# Changing a minibinder against a Corynebacterium HAD hydrolase-like protein

A phenylalanine sits in a loop at the binding site of this target, a HAD hydrolase-like protein from Corynebacterium. The starting minibinder, 87 residues long, set helices around that ring and paired a strand with the target's strands.

Target sequence: MARTYKENLPTPLPGVEGMLKTLHDTGIKVGLTTGFAREIVDIIVTSMGWDNGIIDTVVAGDEVEHGRPEPAQILAVVEKLGVTDKSTVISSGDTEADVRSAQAAGVTSVGVLTGHLTREQFKSLGADHILDSSAKLLDIVGK

Starting binder: VPPLLSEAELLAALASIFAAFRRGEITAEQARELMRPVFARSRPLGEDRYEDAIRDLFPYKDDDGNRPVYLRFSIVVVLPRNARANQ

Predicted complex (target, then binder):
């Protein structure tokens, strides 16, 4: 039993898991990108039970040559999900590097206010959308 | 050069740091510093990406009485190409 490890591992931001379930139930594909190496990613994803299909793919930091702000991780998600039209892709994150990575990938950029940056800083970066949290992604996703 | 940590060693190290932070024994800044050698021994990353990975975990603001360790993965959403047209 991994009870000790599970209790001490990261948890999703409030509302994000419910949002992911809604996306999944409506047929919207979801990828995650992270600076973590694959081994850590697999531990965390398994501990959350997110290896049940709620997430379609995850691109780890060690799976690309250059991480954020370079676009490689987002483009890897795009490729893995078989995207043919990047105008259908929205990428969100709470750092400057996340917004710059989305812009470099040529996808819609979303800055979220759960990190260090202010709304004004995201505006200065040119983020296409600014949300209080990734849990609010449904607000900008078409129905 | 130290060998890479096994999966069990990685999990134990992460759990120890997260538990110490949750118990209030270390600050978010101290937790981030303790994570650096763990990342260096999990899989070699460029030095810039250690900072990026470390920042994905801990709050930047003090959160009195509530010491969560949040997962801050970036989320990429792909709309179906014709979902609206086909509904």
């Amino acid at each position: 039993m991994a009870r000790t490890y599970k209790e001490n591992l990261p948890t999703p931001l409030p509302g994000v898991e419910g949002m992911l379930k809604t996306l999944h139930d409506t047929g919207i594909k979801v990828g995650l990108t992270t600076g973590f190496a694959r081994e850590i990613v697999d531990i965390i994803v398994t501990s959350m039970g997110w290896d049940n299909g709620i997430i379609d793919t995850v691109v780890a930091g060690d799976e690309v040559e250059h991480g954020r702000p370079e676009p490689a991780q987002i483009l890897a998600v795009v490729e893995k999900l078989g995207v043919t039209d990047k105008s259908t892709v929205i990428s969100s994150g709470d750092t400057e590097a996340d917004v710059r990575s989305a812009q470099a990938a040529g996808v819609t950029s979303v800055g979220v206010l759960t990190g260090h940056l202010t709304r004004e800083q995201f505006k200065s970066l040119g983020a296409d959308h600014i949300l209080d949290s990734s849990a609010k992604l449904l607000d900008i996703v078409g129905k | 050069v130290p060998p890479l940590l096994s999966e069990a060693e990685l999990l134990a190290a992460l759990a120890s740091i997260f538990a110490a932070f949750r118990r209030g024994e270390i600050t978010a800044e101290q937790a981030r510093e303790l994570m650096r050698p763990v990342f260096a021994r999990s899989r070699p990353l460029g030095e810039d990406r250690y900072e990026d990975a470390i920042r994905d975990l801990f709050p930047y603001k003090d959160d009195d009485g509530n010491r969560p360790v949040y997962l801050r993965f970036s989320i990429v959403v792909v709309l179906p190409r014709n979902a609206r047209a086909n509904q």

None of these binders was made or assayed, so all structures and binding effects are predictions. Each variant was compared with its parent, the best design up to that point.

## 1. Y50R, L71F, S74M

Predicted affinity rose with Y50R, L71F and S74M, and this variant became the parent. Binder Phe71 kept leucine's backbone bond to target Thr11 and its contacts with Ile44 and Met48, exchanging Trp50 for Pro10 and Phe36. Binder Met74 traded serine's hydrogen bonds to target Arg68 and Asp98 for packing against them and Ile74. Position 50 had no lasting contact either way. Added nonpolar contact may have helped, but no change was isolated.

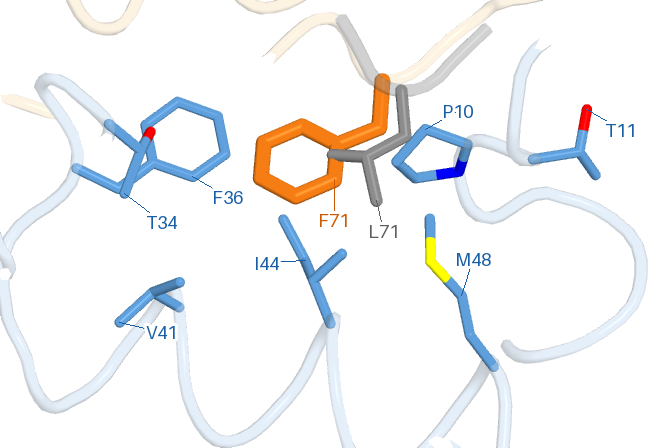
L71F near Pro10, Phe36, Ile44 and Met48, with the old side chain gray, the new one orange and target residues blue. In every panel, a dashed line is a polar contact in that particular model; the text goes by what most predictions agree on, which may be fewer bonds.

## 2. D48L, F71E

Together, D48L and F71E were expected to reduce affinity sharply. No reliable complex was modelled. Binder Asp48 had hydrogen-bonded to the backbone of target Gly67, which a leucine side chain cannot do, and glutamate replaced a ring that had nonpolar neighbours. Either could have been costly.

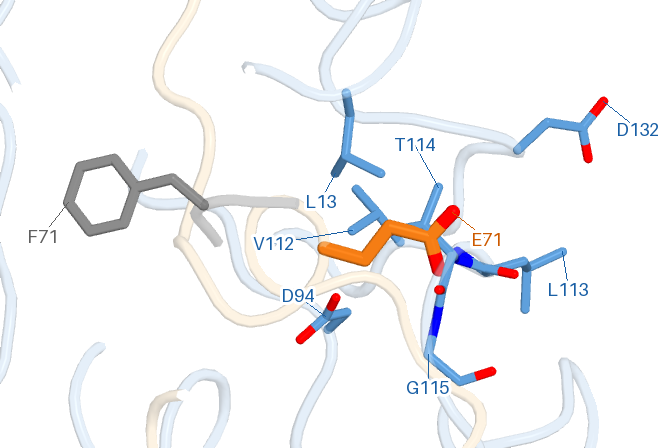
F71E, overlaid on the parent's placement, near target Leu13, Asp94 and Thr114.

## 3. L11K, F73M

With L11K and F73M, predicted affinity decreased. Binder residue 11 still lay against target Tyr5 and Ile43, and residue 73 against Leu32 and Trp50. These unchanged contacts did not explain the decline.

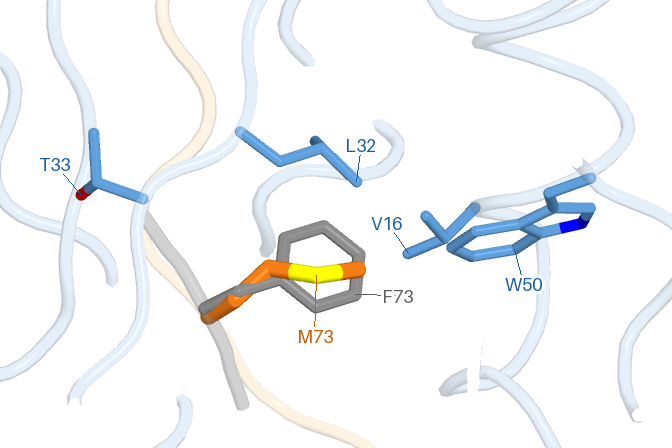
F73M beside target Leu32 and Trp50.

## 4. R22M, D48E

The pair R22M and D48E lowered predicted affinity. Binder Arg22 had donated hydrogen bonds to the backbone of target Glu7, Asn8 and Leu9, whereas methionine only grazed that stretch. The longer Glu48 lost aspartate's bond to target Gly67, and the salt bridge from binder Arg43 to target Asp62 also disappeared.

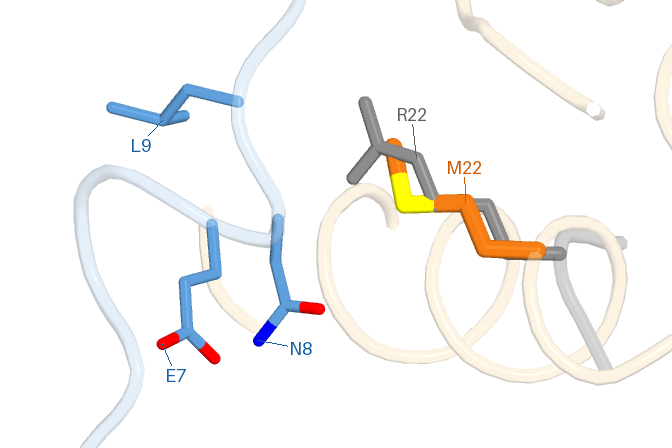
R22M beside target Glu7, Asn8 and Leu9.

## 5. R22Q, F39Q

Predicted affinity fell when R22Q was combined with F39Q. Although polar, binder Gln22 merely brushed target Asn8, perhaps lacking arginine's reach to the backbone. Binder Gln39 still touched target Phe36 and added Ile40, but offered no aromatic surface.

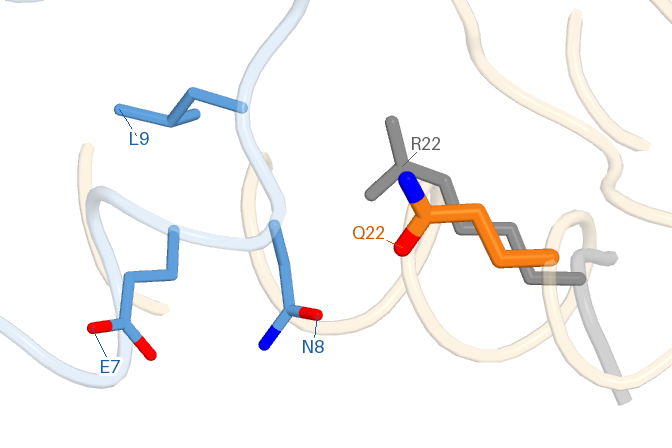
R22Q beside target Glu7, Asn8 and Leu9.

## 6. A53W, I75Q

A53W and I75Q brought a steep fall in predicted affinity. The binder could no longer be placed with confidence. Its Ala53 had fitted against target Gly35 and Phe36, probably leaving little room for tryptophan. Its Ile75 had paired with target Ser92 and touched Leu137, a nonpolar partner less suited to glutamine.

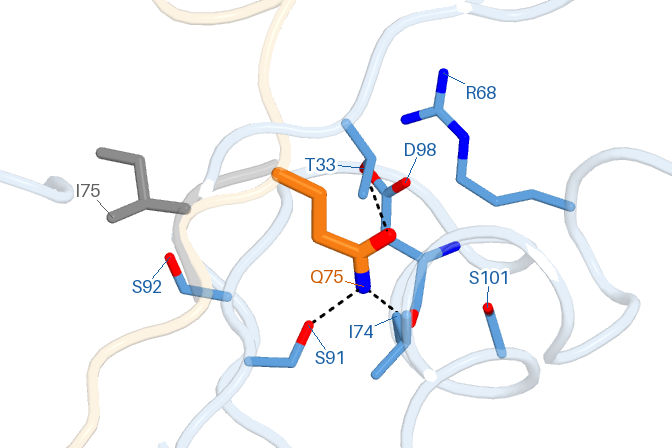
I75Q near target Thr33, Ser91 and Ser92.

## 7. A15M

A15M alone was expected to enhance affinity, and it was carried forward. In the binder's first helix, alanine had reached only target Tyr5, while methionine also met Asn8 and Leu9. The longer, flexible side chain probably filled spare room there. The gain came despite the loss of binder Arg43's salt bridge to target Asp62.

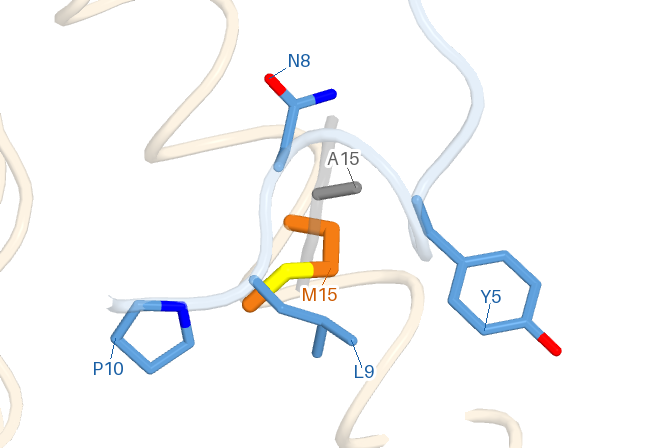
A15M among target Tyr5, Asn8 and Leu9.

## 8. L11A, A85E

Predicted affinity decreased with L11A and A85E. Shortening binder Leu11 kept target Tyr5 in reach but gave up Leu9 and Ile43, a plausible cost. Near the binder's C-terminus, Ala85 had only skimmed the target, and glutamate found no lasting partner.

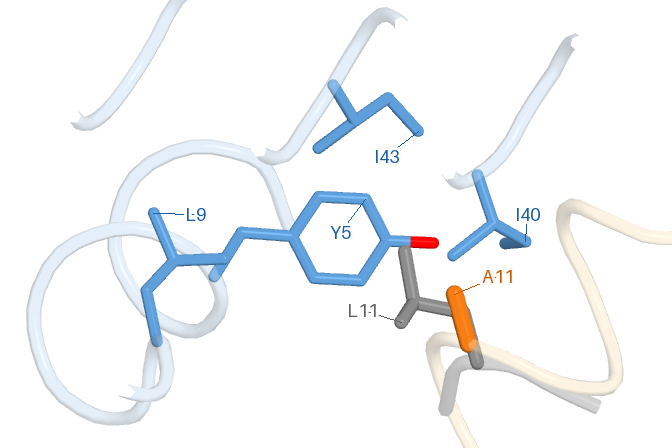
L11A near target Tyr5, Leu9 and Ile43.

## 9. L11P, A83P

For L11P with A83P, the decrease in predicted affinity was large. Binder Pro11 retained target Ile43 but lost Tyr5 and Leu9. Proline lacks a backbone NH and may have distorted the first helix, whose Glu7 and Leu14 also lost target contacts. Binder position 83 gave up only a faint touch on target Gly142.

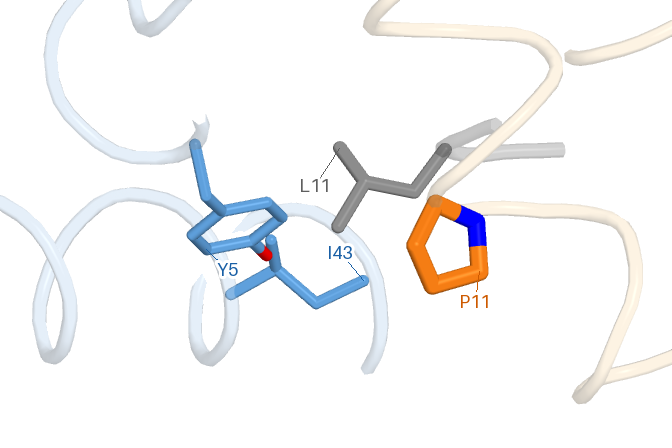
L11P near target Tyr5 and Ile43, with the parent overlaid on the variant's placement.

## 10. A19G

A19G left predicted affinity about level, and the parent was kept. Binder Ala19 had scarcely reached target Asn8, so removing its methyl group apparently cost little.

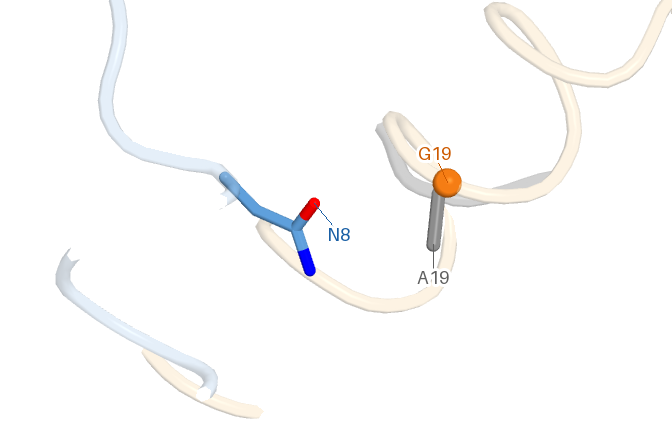
A19G near target Asn8.

## 11. F39D, M74L

The combination of F39D and M74L was expected to reduce affinity. Binder Asp39 lost the contact its aromatic predecessor had made with target Phe36. Binder Leu74 kept the backbone bond to target Thr33 and now packed against that residue, but no longer reached Ile74. Either lost contact could have mattered.

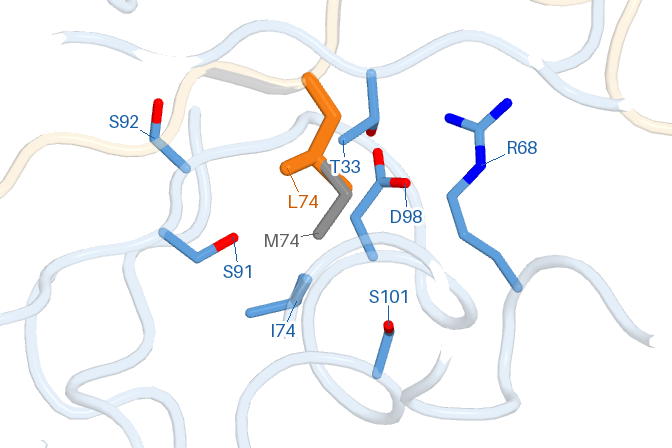
M74L among target Thr33, Arg68, Ile74 and Asp98.

## 12. L14V, L45M, F58L

Predicted affinity fell far with L14V, L45M and F58L. The shorter binder Val14 lost target Phe36. Binder Met45 only grazed target Gly35, where leucine had rested on Ala37 and Asp62. Binder Phe58 had hardly touched the target, so looser packing around the Phe36 loop seemed the likelier cause.

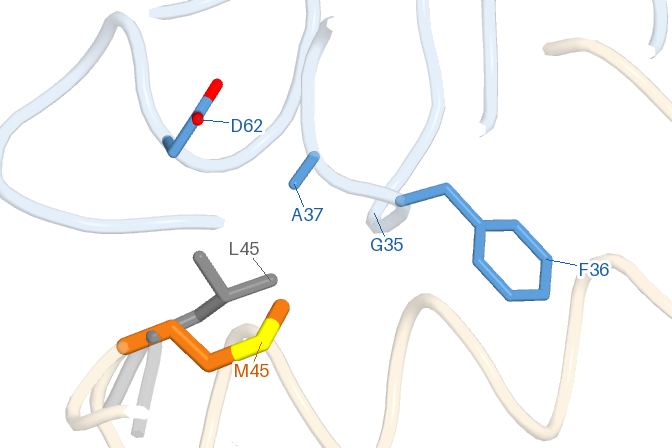
L45M near target Gly35, Phe36, Ala37 and Asp62.

## 13. D48W, V76N, V77W

D48W, V76N and V77W greatly decreased predicted affinity. No dependable binding arrangement emerged. Binder Val76 and Val77 had paired with target Gly31 and Ile90. Valine favors strands, whereas asparagine suits them poorly and tryptophan may have crowded this one. The aspartate that bonded to target Gly67 was also gone.

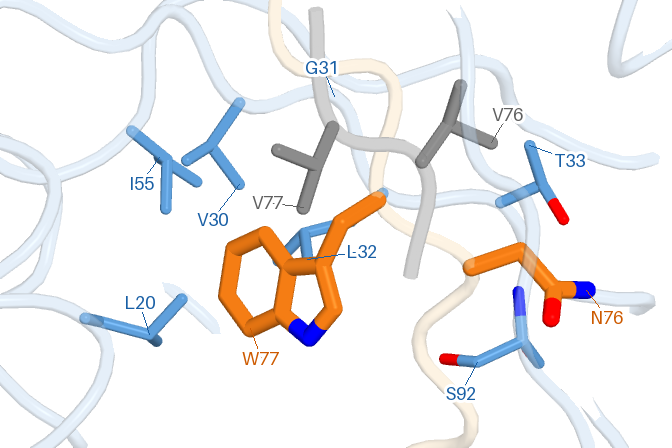
V77W and V76N, overlaid on the parent's placement, near target Val30, Gly31 and Leu32.

## 14. F58I, N86L

Predicted affinity increased with F58I and N86L, giving a new parent. Binder Asn86 had held no stable contact, but leucine settled against target Ile140 and Gly142 and made backbone hydrogen bonds to His129 and Ile140. Binder residue 58 remained marginal to the interface. Anchoring the tail plausibly helped, though neither change was tried alone.

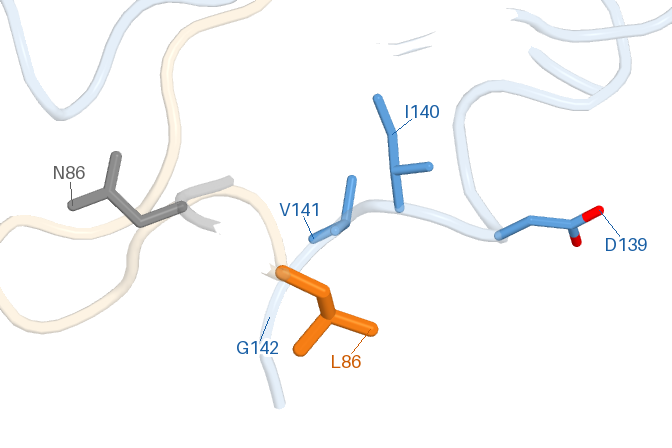
N86L near target Ile140 and Gly142, with the parent overlaid on the variant's placement.

## 15. R22L

On its own, R22L caused a large fall in predicted affinity. Binder Leu22 still touched target Asn8, but the hydrogen bonds to Asn8 and the Leu9 backbone vanished. As with methionine and glutamine, the result suggested that this site needed arginine's long reach and hydrogen-bond donors.

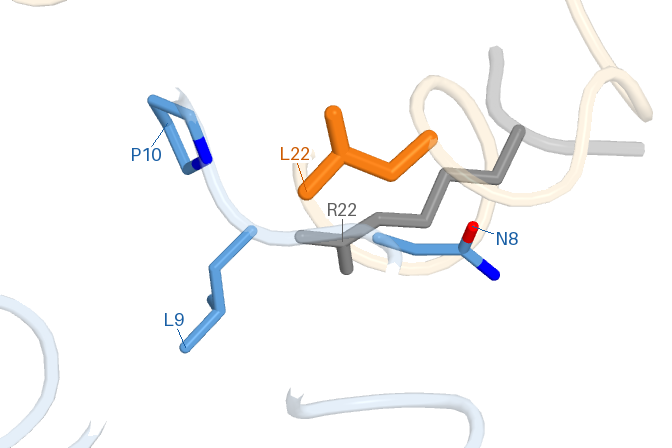
R22L near target Asn8, Leu9 and Pro10, with the parent overlaid on the variant's placement.

## 16. L57M

Predicted affinity was essentially unchanged by L57M, which was not carried forward. Binder Met57 met target Pro10 and Phe36 as leucine had, suggesting that either nonpolar side chain fitted.

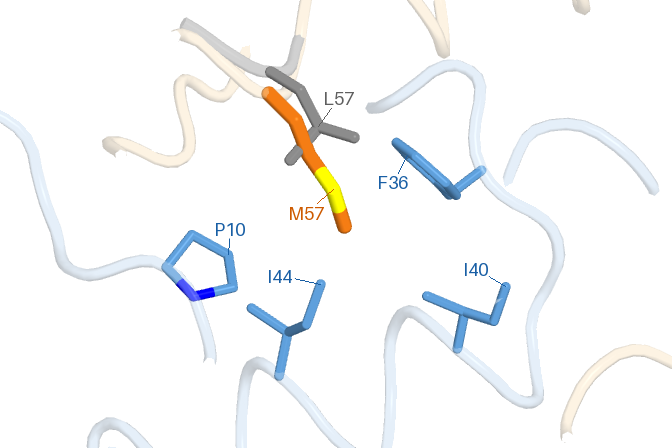
L57M beside target Pro10 and Phe36.

## The final design and the target's preferences

Variant 14 was the best overall, carrying A15M, Y50R, F58I, L71F, S74M and N86L. Its predicted affinity was far above that of the start, and its interface was modelled with confidence.

Final binder: VPPLLSEAELLAALMSIFAAFRRGEITAEQARELMRPVFARSRPLGEDRREDAIRDLIPYKDDDGNRPVYFRFMIVVVLPRNARALQ

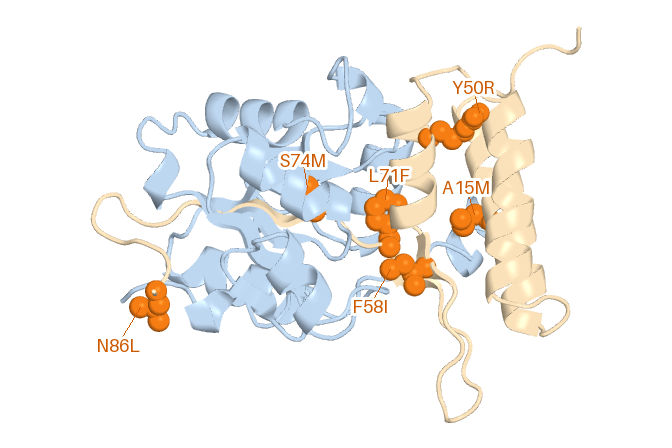
The final complex, with the target pale blue, the binder pale orange and side chains that differ from the start as orange spheres.

The predictions favored nonpolar cover around target Phe36, supplied by binder Leu14, Phe39, Phe71, a small Ala53 and leucine or methionine at 57, with Leu45 alongside. The target's N-terminal stretch was best met by binder Leu11, Met15 and Arg22. The clearest evidence, from single changes, was for methionine at 15 and arginine at 22.

Elsewhere, the favored design kept binder Asp48 against the target's Gly67 backbone, and binder Asp52 and Asp56, which were never varied, paired with target Arg68. Binder residues 74 to 78 formed a nonpolar strand bonded to the target's strands, and Leu86 held the tail against target Ile140.

The predictions argued against replacing binder Arg22. More tentatively, since the changes came in groups, they disfavored replacing Asp48, putting charged or shorter side chains on the nonpolar patches, proline in the first helix, tryptophan at 53, and polar or oversized residues in the paired strand.